# A nanobody against a Legionella transmembrane protein

The surface covered by this nanobody is a patch of β-strands and adjoining loops on a Legionella transmembrane protein, of which the sequence here may be a single domain. One part of the patch presents aromatic and aliphatic side chains to the binder's CDR2 loop. The other offers exposed backbone and charged side chains to CDR3.

Target sequence: MMKKVRLKSALFATISLVLGGAEAAIHANSTGSATLTVVAASKSTKSTFTTCRNTMQNCLVTLTVMPPNEGYVIIQNTSDVDAINVRATLPVEFSDVNQTSICEVLKARESCSLAFAPGSNRTQPHPQATIPVKGDNTGTVFFDMRVIN

Starting nanobody: QVQLVESGGGSVQAGGSLRLSCAASGQTSSIHNMGWFRQAPGKEREGVAALLLGPGFPYYADSVKGRFTVSLDNAKNTVYLQMNSLKPEDTALYYCAASRLPNYVTLRPSAYDYWGQGTQVTVSA

Co-folded model of the target and the binder:
Amino acid sequence: MMKKVRLKSALFATISLVLGGAEAAIHANSTGSATLTVVAASKSTKSTFTTCRNTMQNCLVTLTVMPPNEGYVIIQNTSDVDAINVRATLPVEFSDVNQTSICEVLKARESCSLAFAPGSNRTQPHPQATIPVKGDNTGTVFFDMRVIN
Amino acid sequence: QVQLVESGGGSVQAGGSLRLSCAASGQTSSIHNMGWFRQAPGKEREGVAALLLGPGFPYYADSVKGRFTVSLDNAKNTVYLQMNSLKPEDTALYYCAASRLPNYVTLRPSAYDYWGQGTQVTVSA
Repeated sequence: MMKKVRLKSALFATISLVLGGAEAAIHANSTGSATLTVVAASKSTKSTFTTCRNTMQNCLVTLTVMPPNEGYVIIQNTSDVDAINVRATLPVEFSDVNQTSICEVLKARESCSLAFAPGSNRTQPHPQATIPVKGDNTGTVFFDMRVIN
Repeated sequence: QVQLVESGGGSVQAGGSLRLSCAASGQTSSIHNMGWFRQAPGKEREGVAALLLGPGFPYYADSVKGRFTVSLDNAKNTVYLQMNSLKPEDTALYYCAASRLPNYVTLRPSAYDYWGQGTQVTVSA
């Protein structure tokens, strides 16, 4: 028998109706500015990451033109306010690269991944460029991307 | 469905080490996160460590950073929790959990869809 969903931890019960603490968190989702940090980038689809939080250089996502060619960047919300619609904006030179995930709601103090893959096998190599990341209620942070053979 | 079976719990003195294992079986292709949670008597279940499987990104609760390491053996569909420098405060029932949530890294129990039965860890002073 499937465990009852999450046992609803006592906390989930508060979401259902007491509306106190859970509602305070929900209310926080709708107000204020959130703060983002780029904390890591994948080196390959082999599930290795380079931590870049405390460096002078931006995190670098390297994609390849041929599969396997997904790359990831990890975004952390370092604030107590939920960040909304966190996404990268790829420069026009990268129009042949797809962003295959966004973070619709990145809860306070949590992290998410943004994923990128070249579109079909027509993607070309691209030299390293700086990529902005922003949510609706955040400032802008940056990582770098390149596409290689 | 996905089944999770933990093992490796036991008793140890403070300063000791244990390694927990969580073997996953069933429809594991839908799983994007695996994590470890713990619950001490009279306390709420809390997240300990999680691994976002696609990227391979680990995340740890502050209370265990530097002491615990989560890792994956893809060939065996098994996630491990290496626990070093154990303290009496680490005494708890440890659960393995898995989530279908594809791109978030979280230690919130409500984000996890499948749960193991738990394995006891007891750390004596």

All structures and effects on binding described here are computed estimates, not measurements. Residues are numbered sequentially along each chain, without an antibody numbering scheme. Each candidate is compared with the parent sequence, the best design up to that point.

## CDR3 and the strand beside it

Variant S110→N gives predicted affinity roughly at parity with the parent sequence. Neither serine nor asparagine at this CDR3 position keeps a steady contact with the target, so the exchange of small polar side chains appears to matter little. Serine stays.

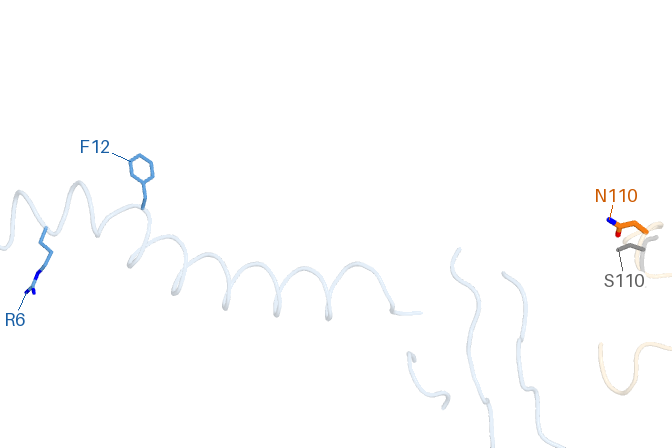
Binder mutation S110→N with target R6 and F12, showing the old side chain in gray, the new one in orange and target residues in blue. Throughout, dashed lines are the polar contacts of just the one model drawn; the description keeps to bonds found in a majority of the models.

When V105→E is introduced into CDR3, predicted binding is greatly weakened, and the mutation is dropped. The binder's valine packs against target S111 while their backbones share a hydrogen bond. With glutamate, the complex has no reliable pose. A carboxylate is costly to strip of water, and probably suits this close packing poorly.

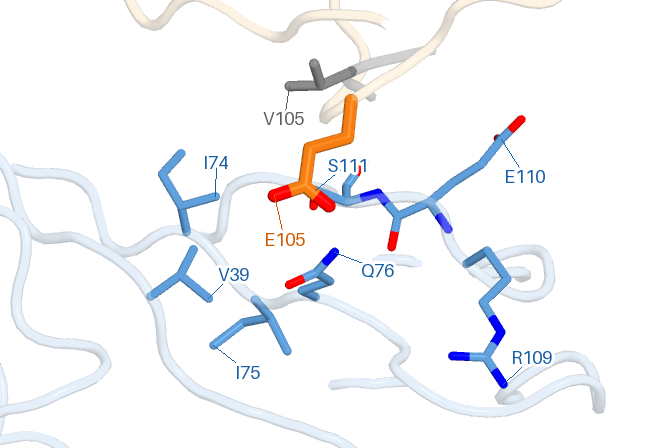
Binder mutation V105→E laid onto the parent's pose, with target residues including I74, E110 and S111.

## CDR2 and the aromatic patch

The predicted effect of combining P55→N and F57→L in CDR2 with A111→Y in CDR3 is much weaker binding. In the parent sequence, P55 rests on target F49 and Y72, F57 lies against target A40, F49 and I74, and A111 has no steady partner. The candidate cannot be placed with confidence and is discarded. Losing both rings from a hydrophobic contact is a plausible cause, though the mutations cannot be judged separately.

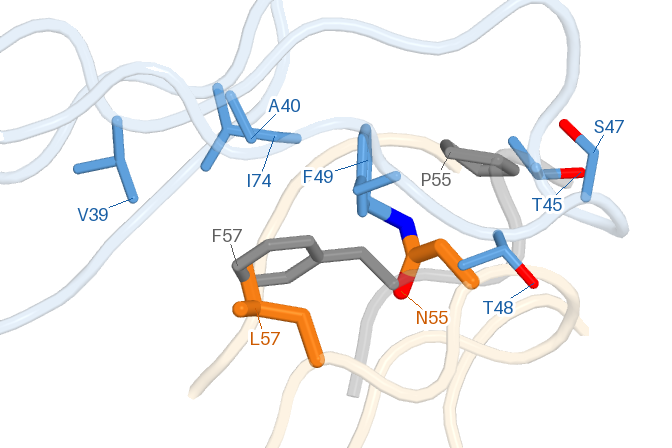
Binder mutations F57→L and P55→N, with target residues including A40, F49 and I74.

Variant L52→W suffers a large loss of predicted affinity. This CDR2 leucine only grazes target S113, and with tryptophan no dependable binding geometry emerges. So light a contact hardly explains the result, but the bulky indole may crowd the interface or distort the loop. Leucine is retained.

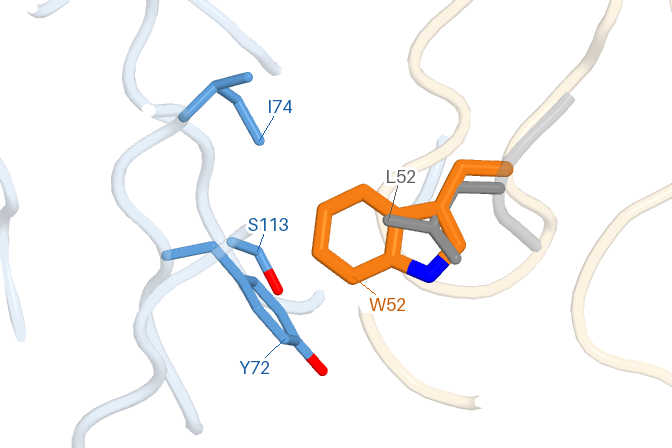
Binder mutation L52→W with target Y72, I74 and S113.

## The charged edge and the periphery

When A111→R enters the parent sequence, predicted binding improves. Where alanine has no lasting contact, the long, positively charged arginine reaches target E110 and forms a salt bridge. Nearby, binder T106 now packs on that glutamate, and binder R108 gains a hydrogen bond to the backbone of target A108. The added charge pairing seems to settle this part of CDR3, and the candidate becomes the parent sequence.

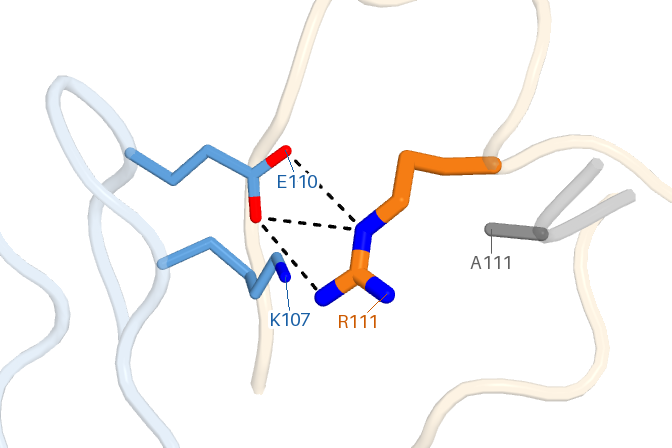
Binder mutation A111→R with target K107 and E110.

T28→I is expected to make binding neither stronger nor weaker. This CDR1 position has no steady target contact with either residue, so the extra hydrophobic surface presumably has nothing to bury against. Threonine remains.

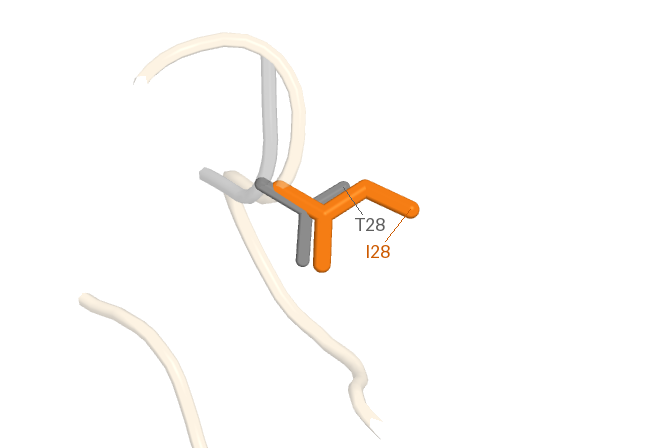
Binder mutation T28→I, with no target residue close enough to be drawn.

## Ring packing and backbone hydrogen bonds

Variant P55→F shows a large drop in predicted affinity and is set aside. The binder's proline touches both F49 and Y72 of the target, whereas phenylalanine keeps only Y72. Proline is compact and restrains its own backbone, so its fit and its influence on the shape of CDR2 may count for more than hydrophobic bulk.

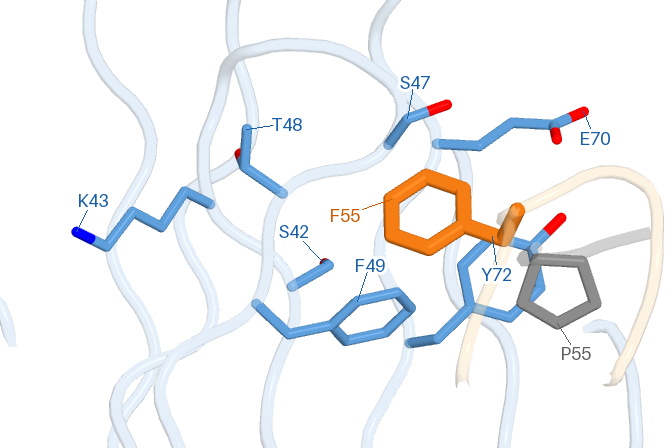
Binder mutation P55→F, with target residues including F49 and Y72.

With N103→V in CDR3, modelled binding is weakened. The asparagine side chain hydrogen-bonds to the backbone of target I102 and S113, and its own backbone also pairs with S113. Valine preserves only the bond between backbones. Having no amide, it probably leaves polar groups on the target unsatisfied, and asparagine is kept.

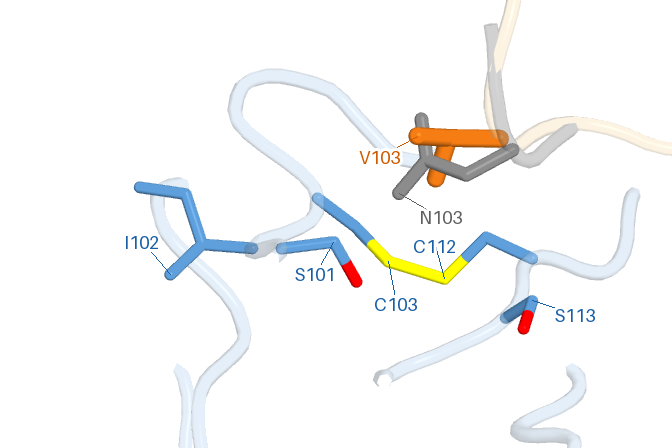
Binder mutation N103→V, with target residues including I102 and S113.

The computed effect of F57→L, P58→A and R111→S together is far weaker binding. The candidate gives up the binder's aromatic ring on target A40, F49 and I74, the salt bridge to target E110, and a CDR2 proline with no steady contact. Its position on the target becomes uncertain. Disturbing both loops at once may be too much, but no single mutation can be blamed, and none is kept.

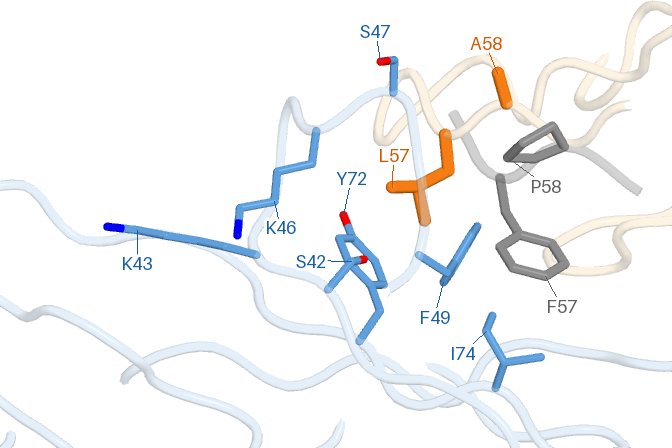
Binder mutations F57→L and P58→A, with target residues including F49, Y72 and I74.

Variant F57→T, N103→L, R108→F carries a large predicted loss of affinity. In the parent sequence, these binder positions supply the ring on the hydrophobic patch, the amide bonded to target I102 and S113, and an arginine engaging target A108 and E110. The replacements lack those groups, and no convincing complex results. Their individual costs are unresolved, and the parent sequence stands.

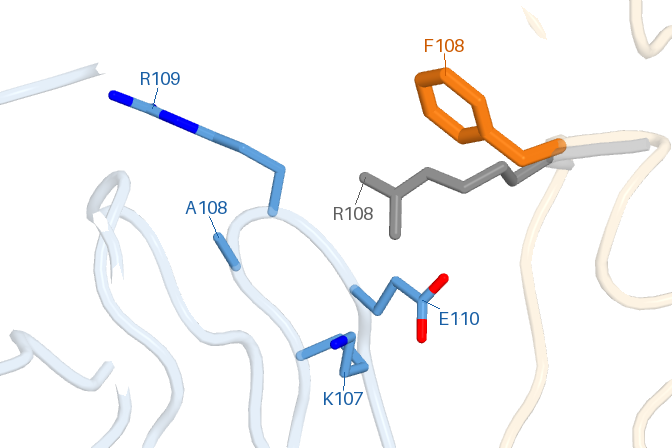
Binder mutation R108→F laid onto the parent's pose, with target K107, A108, R109 and E110.

When V105→I is introduced, binding is predicted to improve, and the mutation is carried forward. Like the binder's valine, isoleucine packs on target S111 and pairs with its backbone. The unchanged contacts do not explain the gain. Isoleucine may fill the space a little better while keeping the β-branching that favors an extended backbone.

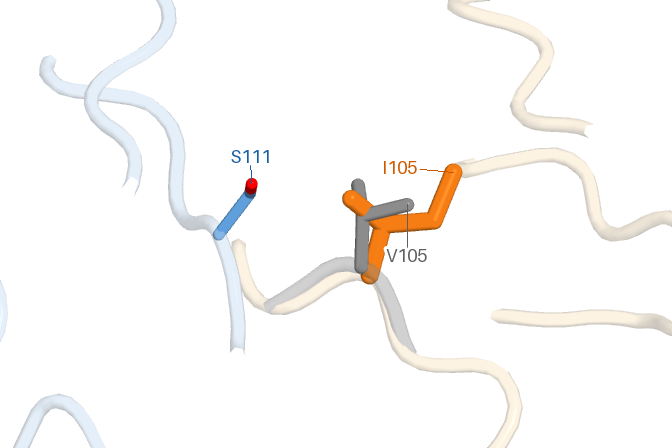
Binder mutation V105→I with target S111.

Together, L52→S, G56→D and N103→D are expected to make binding much weaker. Binder L52 brushes target S113, and binder G56 lightly touches target S47 and F49. At binder position 103, aspartate cannot donate side-chain hydrogen bonds as asparagine does. The candidate has no trustworthy pose and is rejected. New negative charges or the loss of glycine's flexibility could each contribute.

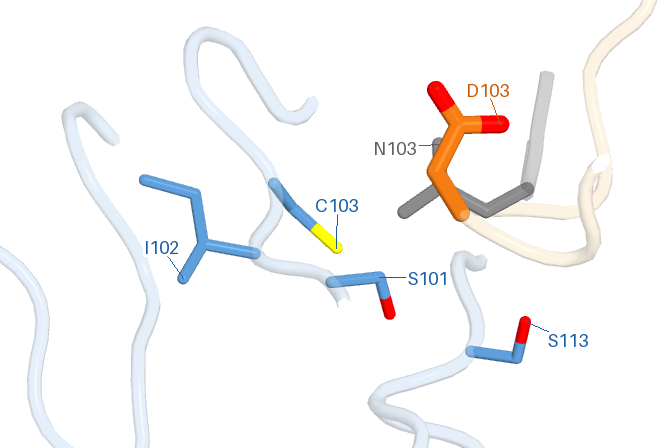
Binder mutation N103→D with target S101, I102, C103 and S113.

Variant F57→P loses a great deal of predicted affinity and is not adopted. Proline still contacts target F49 and I74 but no longer reaches A40, and new packing of binder R111 on target K107 does not compensate. The patch seems to need a broader side chain here, although proline may also strain CDR2.

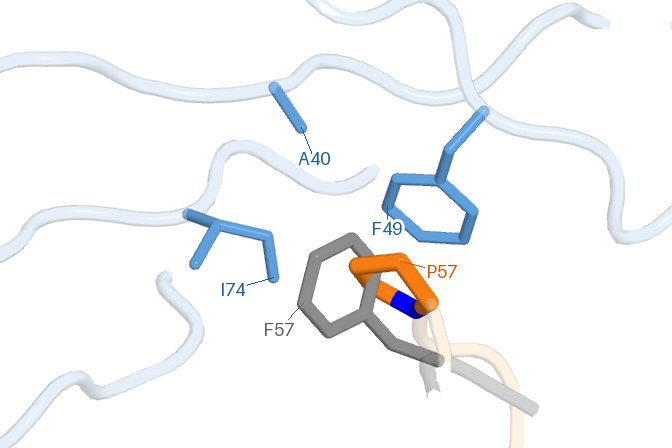
Binder mutation F57→P with target A40, F49 and I74.

## Along CDR3 and its margins

When F57→Y, P102→K and Y104→K are introduced together, predicted binding improves, and all are carried forward. Binder Y57 preserves the packing on target A40, F49 and I74, while binder position 102 remains without a steady partner.

Binder Y104 packs on target C103, V105, L106 and C112 and hydrogen-bonds to the backbone of target E104 and V105, but its lysine replacement only skims target V105 and S111. Meanwhile, binder I105 gains packing on target C112. The tyrosine's extensive contacts thus appear dispensable in this setting, though the gain cannot be credited to any one mutation.

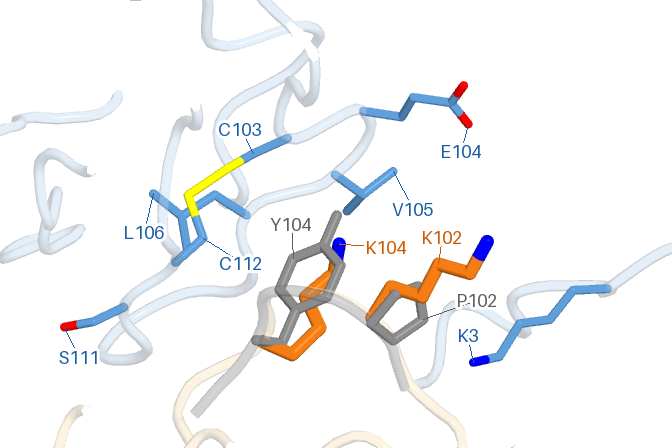
Binder mutations Y104→K and P102→K, with target residues including C103, V105, L106 and C112.

The predicted effect of L101→F is weaker binding, so leucine stays. Neither residue at this CDR3 position makes steady contact with the target, and binder K104 even gains a hydrogen bond to the backbone of target V105. The contacts leave the loss unexplained, although a change in loop shape is possible.

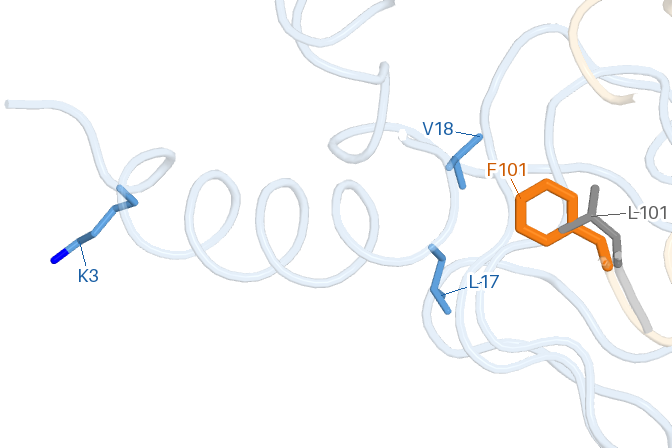
Binder mutation L101→F with target K3, L17 and V18.

Variant R108→F, now on its own, leaves predicted affinity near parity. The binder's arginine forms a salt bridge with target E110, packs on it and hydrogen-bonds to the backbone of target A108. Phenylalanine instead lies against target R109 and E110, while binder R111 adds packing on E110. Packing may offset the lost polar bonds, which suggests that this mutation is not the main liability in its earlier combination. The parent sequence keeps arginine.

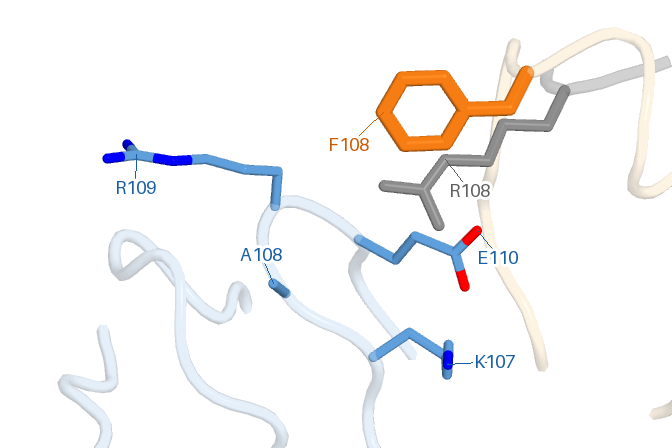
Binder mutation R108→F with target K107, A108, R109 and E110.

With I105→L, modelled binding is essentially unchanged. Leucine keeps the backbone bond to target S111 and the packing on S111 and C112, but lacks the contact that isoleucine has with target I74 in this parent sequence. Elsewhere, binder K104 packs on target C103, and binder K65 comes near the like-charged target R53. Either aliphatic shape seems acceptable, so β-branching is apparently not essential. Isoleucine remains.

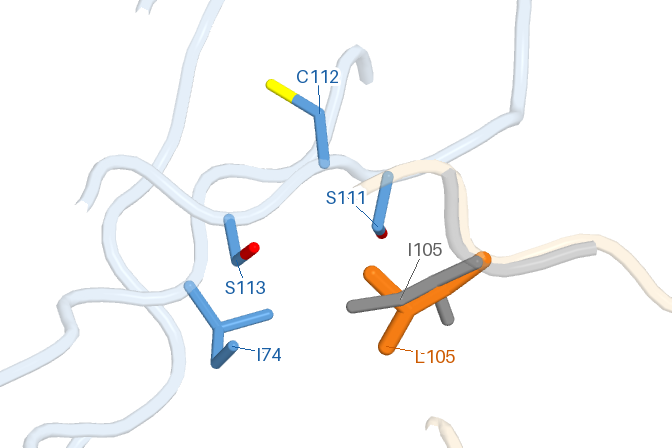
Binder mutation I105→L with target I74, S111, C112 and S113.

R100→K is expected to leave binding about as strong as before. The mutation conserves positive charge at a CDR3 position where neither side chain steadily engages the target, and it is not retained.

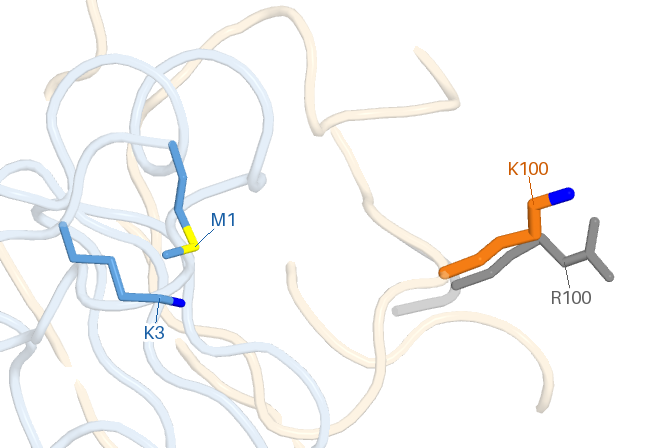
Binder mutation R100→K with target M1 and K3.

## The interface as a whole

The best design carries F57→Y, P102→K, Y104→K, V105→I and A111→R. Its predicted binding is far better than that of the starting nanobody, and its interface is modelled with confidence.

Final nanobody: QVQLVESGGGSVQAGGSLRLSCAASGQTSSIHNMGWFRQAPGKEREGVAALLLGPGYPYYADSVKGRFTVSLDNAKNTVYLQMNSLKPEDTALYYCAASRLKNKITLRPSRYDYWGQGTQVTVSA

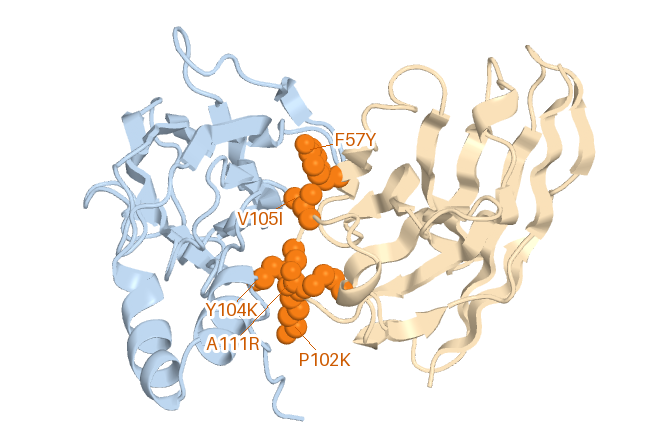
The final complex, with the target in pale blue, the binder in pale orange and side chains that differ from the start as orange spheres.

In CDR2, the predictions favor a compact proline at binder position 55 against target F49 and Y72, and an aromatic ring at 57 spanning target A40, F49 and I74. In CDR3, they favor asparagine at 103 to bond with the backbone of target I102 and S113, and isoleucine or leucine at 105 against target S111 and C112. Target E110 is best served by arginine at binder position 111, alongside the hydrogen bond from binder T106, while binder position 108 accepts arginine or phenylalanine.

The predictions argue against bulky aromatics at binder positions 52, 55 and 101, proline at 57, loss of the amide at 103 and negative charge at 105. The mutations tried at binder positions 28, 100 and 110, which lack steady target contacts, offer no clear predicted benefit.